Substitutions in a minibinder against a Bifidobacterium N-acetyltransferase

The surface covered by the binder on this Bifidobacterium N-acetyltransferase comprised an exposed strand edge, the acidic turn following it, and a largely hydrophobic patch on either side. The 69-residue minibinder paired its first strand with that edge, set its first helix against the turn, and laid its second helix across one patch, while side chains from its strands covered the other. None of the binders was made or assayed, so all structures and effects on binding are predictions.

Target sequence: MPQRNTSQNGHTFWPITHNASVMAGGATADLTPRTFDQRRAWVESHTPPYGVFVVESEDGSIIGFGALSVFYDRAGYDGVTDLAYYIDPAWQGRGVGTFMLDRLLTEALARHMRKACGIIFADNAGSIALMHRFGFTQFGLMPAAATDSTGTMRDMSYWYLDL

Starting binder: MYEAFRDVDKPDDPPVVYNLEKPKEASEEEKKKIIKERKKKRKEKYGDLSFLEFLLLFFEKNLNPDPDQ

A model of the two together, with the target as the first chain:
């Protein structure tokens, strides 16, 4: 099971879903640096049917990652995945995000998952367009839900796809 | 200009290889060449790092909000 990343000072953050939901790699609610060991633990916590994936460029460099993460750590939510992906800024706008999402959903189906969720800043037009393109349904909007790295309060939108 | 999608837990499995500029999956012959060349380039650039360590370095470079970045 994943190691909980808890603050000794209470509820200042536990942004696994937000860390995993950043699409374009910039603005994020995940405001705390992660150590090498914390990132390794996060990768290793993805036991089947969950998983972590990469996209590589022609020269073998990693240009993005994606994940099928636990949506909520309750047994009744088994098979519901929180989708995450991040595309290197130098590679954005080249179809890598569409390719990643197509592959992540193909994996989720092959792993017999029940639902996929996306949690996206409400003004992220690129990610919202991807949600629509792949047939997700918005099921929530939380105004002023999270602070981004610039200190701005951002609205969060919540999307799902039945698999 | 082929890109490859790969499961981190299955580094030895064949990846899905796709041409994003001309949407088309690579032929089996093209896949073999691409996979071999990428393994060679990765070893030359990153040496003895495991695939997981290579990914973790990507995370460090791209995901940490570091004052030095």
């Amino acid at each position: 099971m994943p190691q909980r990343n808890t603050s000794q000072n209470g509820h200042t953050f536990w942004p696994i879903t937000h860390n995993a939901s950043v699409m374009a790699g910039g603005a994020t609610a995940d405001l705390t640096p992660r150590t090498f060991d914390q990132r390794r633990a996060w990768v290793e916590s993805h036991t089947p049917p969950y998983g972590v994936f990469v996209v590589e460029s022609e020269d073998g460099s990693i240009i993005g990652f994606g994940a099928l993460s636990v949506f909520y750590d309750r047994a009744g939510y088994d098979g519901v995945t929180d989708l995450a992906y991040y595309i290197d800024p130098a590679w954005q706008g080249r179809g890598v995000g569409t390719f990643m999402l197509d592959r992540l959903l193909t994996e989720a189906l092959a792993r017999h998952m029940r639902k996929a969720c996306g949690i996206i800043f409400a003004d992220n037009a690129g990610s919202i367009a991807l949600m629509h393109r792949f047939g997700f349904t918005q099921f929530g909007l939380m105004p002023a839900a999270a602070t981004d790295s610039t200190g701005t309060m951002r609205d969060m939108s919540y999307w799902y796809l039945d698999l | 200009m082929y890109e490859a999608f790969r499961d981190v837990d299955k580094p030895d499995d064949p990846p899905v290889v796709y041409n994003l500029e001309k949407p088309k999956e690579a032929s089996e012959e093209e896949k073999k060449k691409i996979i071999k060349e990428r393994k060679k380039k990765r070893k030359e650039k990153y040496g003895d790092l495991s695939f997981l360590e290579f990914l973790l370095l990507f995370f460090e470079k791209n995901l940490n909000p570091d004052p030095d970045q």

Each step was compared with the baseline, the best design up to that point. Step 1 tested A4N/F59I. Binder A4, in the first strand, shared a backbone hydrogen bond with target E56, and F59, in the second helix, lay against target R39, W42, V43 and F65. The pair was predicted to destabilize the complex. The variant could not be placed reliably, and neither substitution could be singled out.

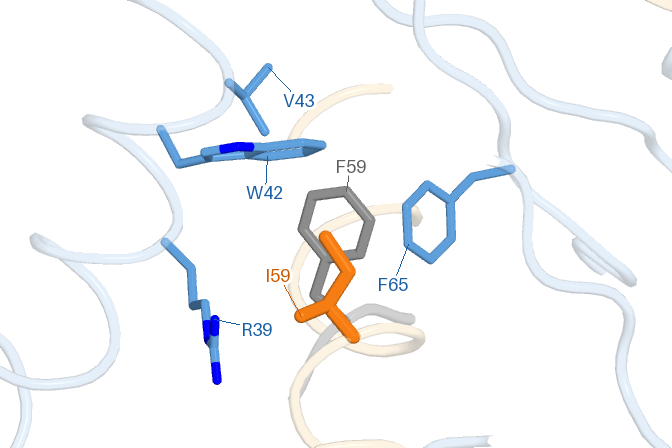
F59I, with the old side chain in gray, the new one in orange, and target R39, W42, V43 and F65 in blue. In every panel, a dashed line is a polar contact in that particular model; the text follows the consensus of the predictions, so the two can differ.

In step 2, F59D alone replaced the same ring. This was expected to hurt greatly. No dependable binding geometry emerged, but losing aromatic packing and putting a carboxylate in a mostly nonpolar pocket were probably both costly.

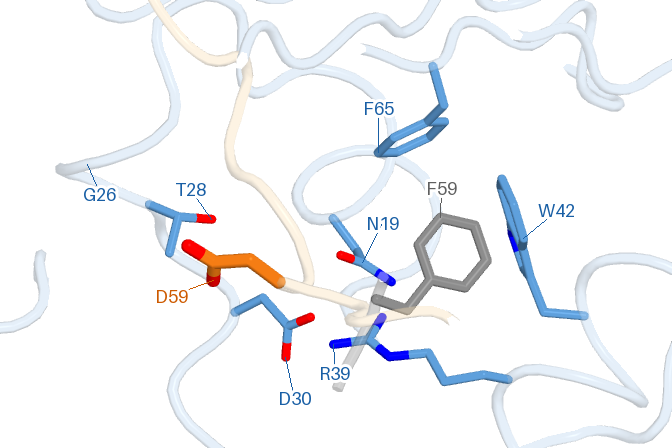
F59D, laid onto the earlier design's pose, near target R39, W42 and F65.

Step 3 introduced F54L in the second helix, where the phenylalanine touched target S61 and I62. It was predicted to stabilize the complex and entered the baseline. Leucine retained only I62, but binder K45 gained a salt bridge to target D59 and binder Y46 reached S61, although some hydrogen bonds to target E58 were lost. The smaller residue may have let its neighbors settle around the turn.

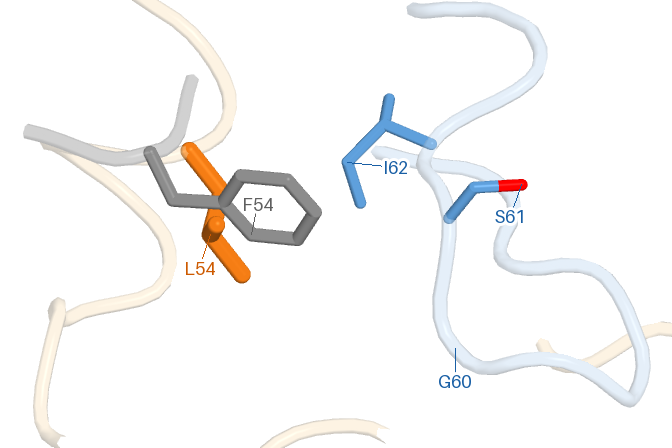
F54L beside target G60, S61 and I62.

Step 4, L55A/L63F, changed two leucines of the same helix. L55 contacted target V54 and F65, and L63 contacted target R39, F65 and Y86. The combination was expected to hurt. Phenylalanine kept the partners of L63, whereas alanine only grazed V54, making lost packing at position 55 the likelier cause, though it was not isolated.

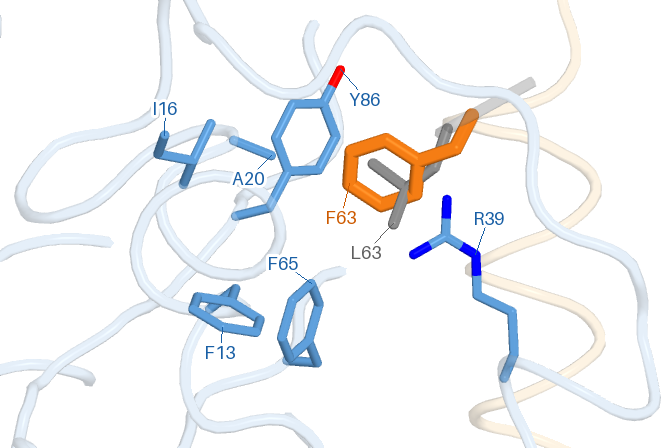
L63F among target R39, F65 and Y86.

In step 5, L63R put a charge in place of the leucine resting on target R39, F65 and Y86. Predicted stability was essentially unchanged. Arginine gave up those contacts and merely brushed target T35, suggesting that the leucine had contributed little.

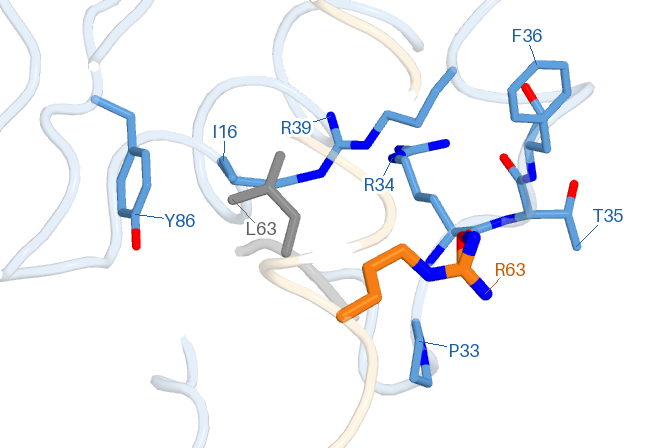
L63R with target T35, R39 and Y86.

Step 6 made R6H in the first strand, where arginine formed a backbone hydrogen bond with target V54 and a salt bridge with target E56. The change was expected neither to help nor to hurt, and R6 stayed. Histidine preserved the backbone bond, lay against V54 and hydrogen-bonded to E56, which may have offset the lost salt bridge.

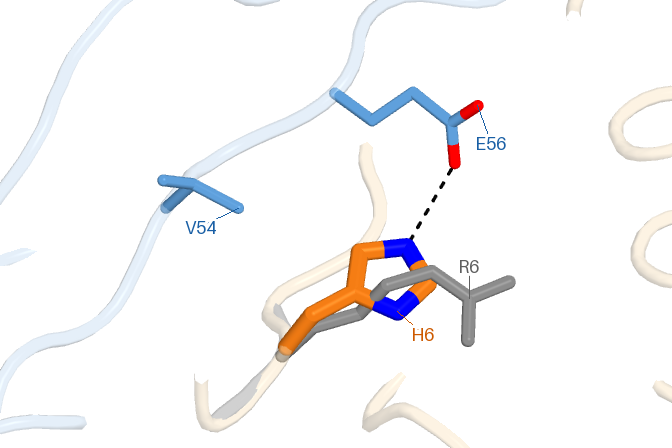
R6H next to target V54 and E56.

Step 7, L63K, again replaced the leucine touching target R39, F65 and Y86. The complex was predicted to be about as stable as the baseline. The binder shifted and lysine found no lasting partner, consistent with a peripheral position from which a charge could reach solvent.

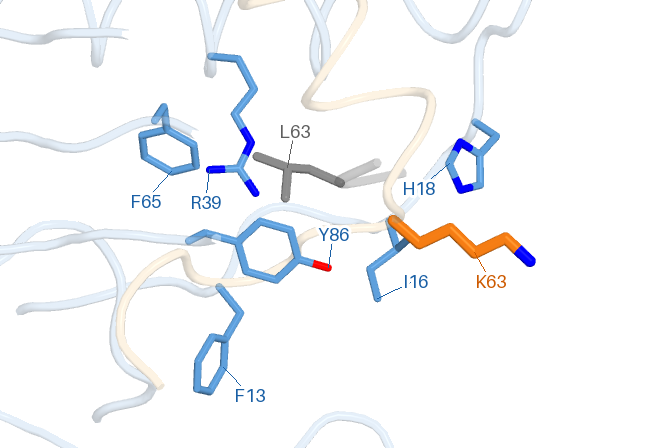
L63K near target R39, F65 and Y86.

Step 8 tested F5I in the first strand, whose ring sat among target F53, F99, M100, R103, L104 and E107. The substitution was predicted to destabilize the complex. Isoleucine touched F53, V55, F99 and R103 but missed M100, L104 and E107, so it was probably too short to fill the space between the target's strand and helix.

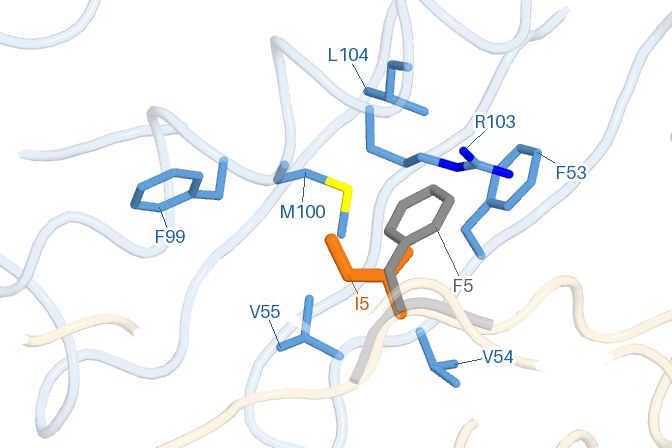
F5I among target F53, V55, F99, M100, R103 and L104.

Step 9 introduced R42H/L54E. Binder R42, in the first helix, formed a salt bridge with target E56, and binder L54 touched target I62. Together the changes were expected to hurt. Histidine lost the bridge and made only glancing contact with target D59 and G60, while the new glutamate sat near the like charge of E56. Either could have been unfavorable on this acidic surface.

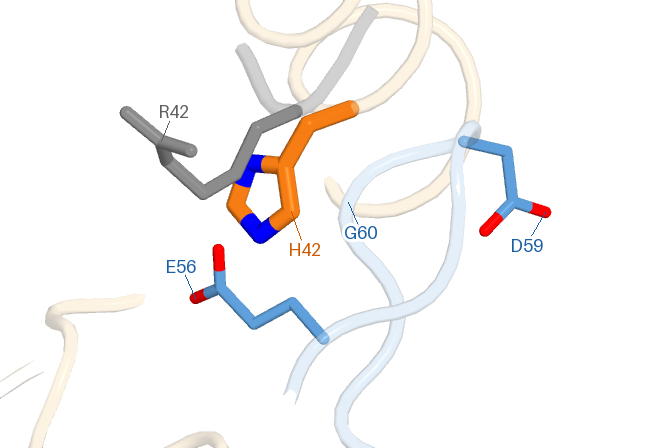
R42H with target E56, D59 and G60.

In step 10, A4P replaced the alanine whose backbone paired with target E56. Strong destabilization was predicted, and the binder's placement became uncertain. Proline lacks an amide hydrogen and restricts the backbone, so it likely disrupted the strand pairing.

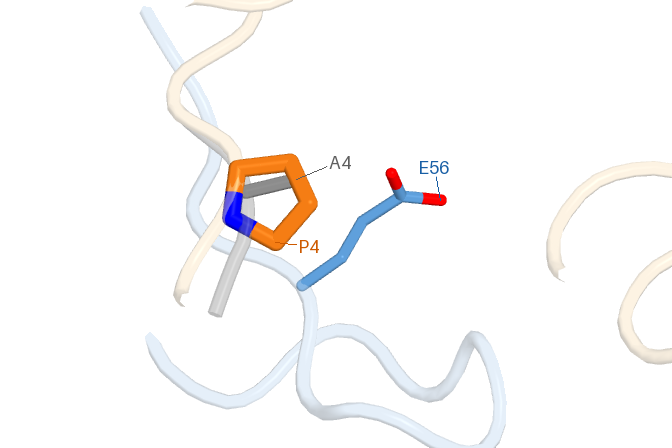
A4P opposite target E56.

Step 11, R42N, changed only the arginine bridging to target E56. This was expected to hurt. Asparagine scarcely reached target G60, and a new salt bridge from binder R38 to E56 did not make up the difference. Position 42 appeared to need the length or charge of arginine, or both.

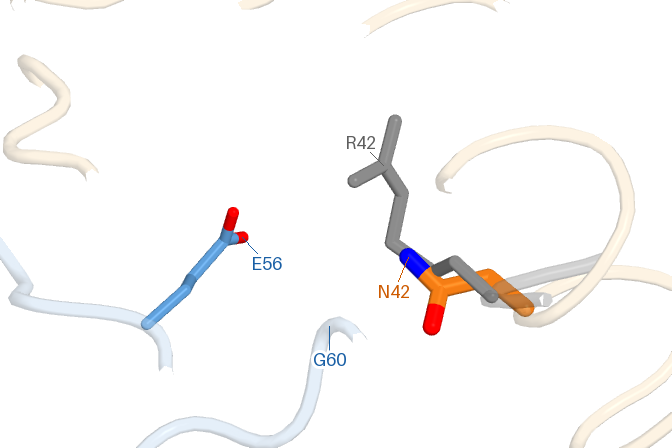
R42N near target E56 and G60.

Step 12 tested R6E/V8M. Binder R6 bonded to target V54 and E56, while V8, in the loop after the first strand, paired with the backbone of target V52 and touched V52 and F53. The variant was predicted to destabilize the complex severely and gave no trustworthy arrangement. Repulsion between the new glutamate and E56 was plausible, but the longer methionine could also have contributed.

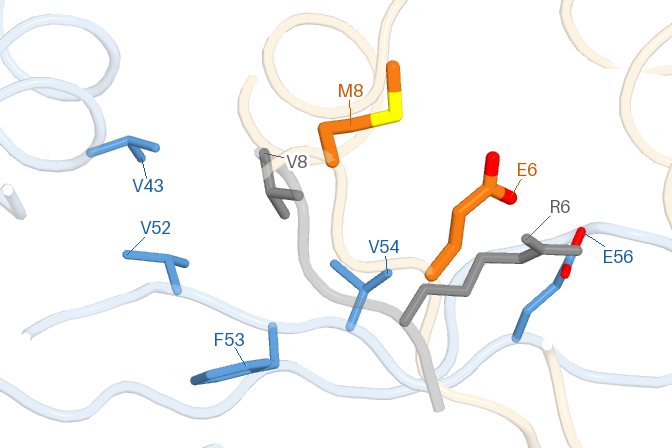
R6E/V8M, laid onto the earlier design's pose, with target V52, F53, V54 and E56.

In step 13, R6Y exchanged the same arginine, with its bonds to target V54 and E56, for tyrosine. It was expected to help and was carried forward. Tyrosine kept the backbone bond, rested on both V54 and E56, and hydrogen-bonded to E56. Its ring probably covered the strand more fully than histidine had, while still offering the acid a polar partner.

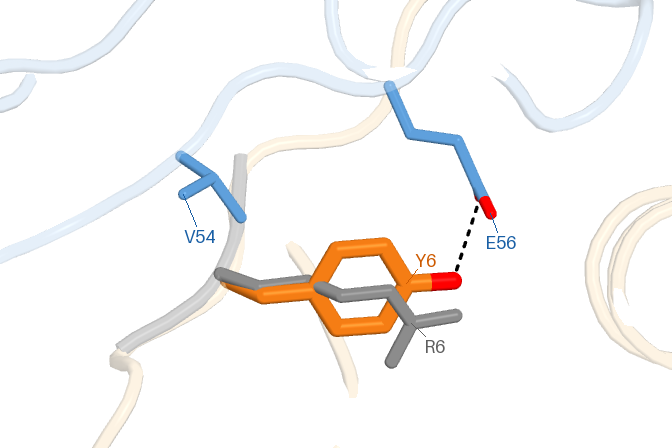
R6Y beside target V54 and E56.

Step 14 added E3I/R38L to the F54L/R6Y baseline. Binder E3, in the first strand, touched target S57. R38, in the first helix, lay along target E56 to E58 and hydrogen-bonded to the backbone of E56 and S57. The pair was predicted to stabilize the complex, and both were kept. Isoleucine reached target V55, V96 and F99, leucine lay against E56 and E58, and binder M1 gained contact with target W91. Added hydrophobic burial was a likely reason, though the two contributions were not separated.

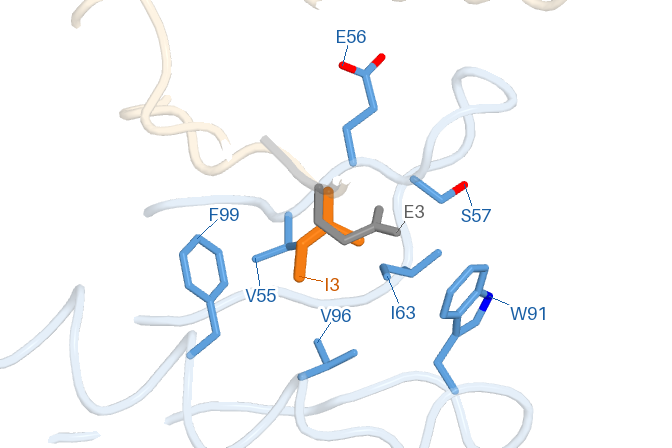
E3I with target V55, S57, W91, V96 and F99.

Step 15 made L63I, at a leucine now touching target R39 and Y86. No appreciable change in binding was predicted, and leucine was retained. Isoleucine only skimmed R39, again implying that packing here mattered little.

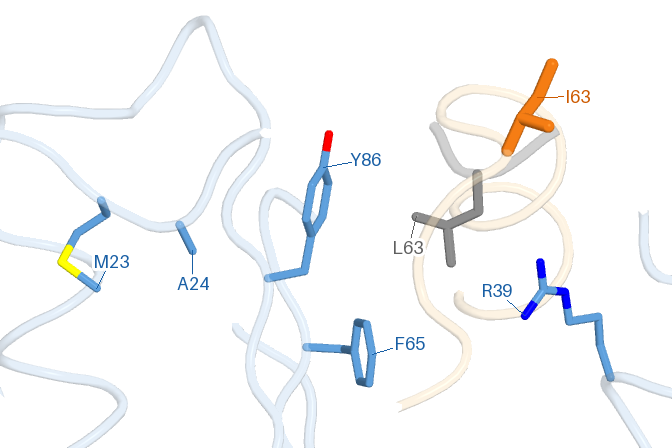
L63I near target R39, F65 and Y86.

Step 16, A4Q/L20F, changed the alanine paired with target E56 and a binder loop leucine touching target V96. It was expected to hurt substantially. Glutamine nevertheless kept the backbone bond, and phenylalanine contacted target W91, R94 and V96. Binder L38 and R42 lost packing against E56, but the contacts did not explain so large an effect or show which substitution caused it.

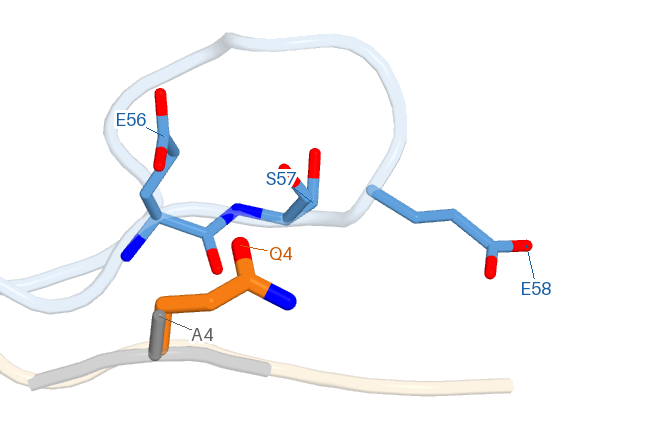
A4Q alongside target E56, S57 and E58.

In step 17, F5P replaced the ring seated among target F53, F99, M100, R103 and E107. The change was predicted to destabilize the complex. Proline retained only F99 and R103. As with isoleucine, the pocket was probably underfilled, and proline may also have strained the strand.

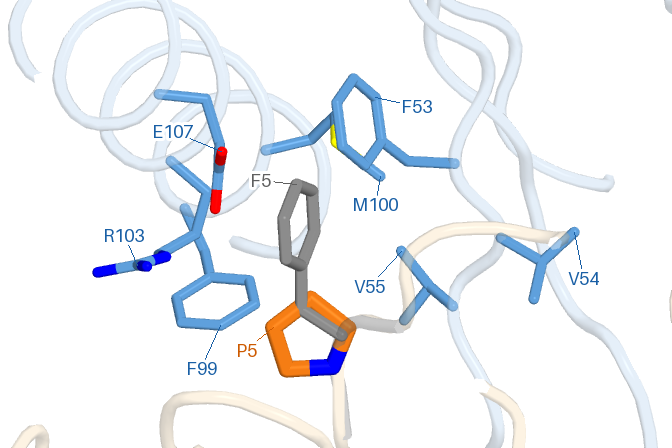
F5P among target F53, F99, M100, R103 and E107.

The best design came from step 14. It carried E3I/R6Y/R38L/F54L and was predicted to form a far more stable complex than the starting binder.

Final binder: MYIAFYDVDKPDDPPVVYNLEKPKEASEEEKKKIIKELKKKRKEKYGDLSFLELLLLFFEKNLNPDPDQ

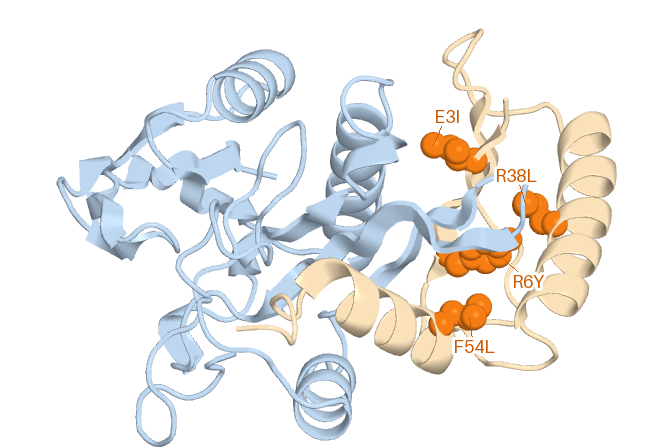
The final complex, with the target in pale blue, the binder in pale orange, and side chains that differ from the start as orange spheres.

Overall, the predictions favored a binder strand paired with the target edge from V52 to E58, supported by an aromatic anchor on each side: binder F5 between target F53 and the helix bearing F99, and binder F59 against target R39, W42, V43 and F65. Near target E56, they favored tyrosine at binder position 6 and a long, positive arginine at 42. Leucine was preferred to phenylalanine at 54, and hydrophobic residues at 3 and 38 were favored as a pair. Position 63 tolerated both charged and branched side chains.

The predictions disfavored proline in the pairing strand, smaller residues at binder position 5, an acid at 59 and a short neutral residue at 42. On the weaker evidence of paired substitutions, they also favored keeping alanine at 4 and leucine at 55, and avoiding acids at 6 and 54, close to target E56.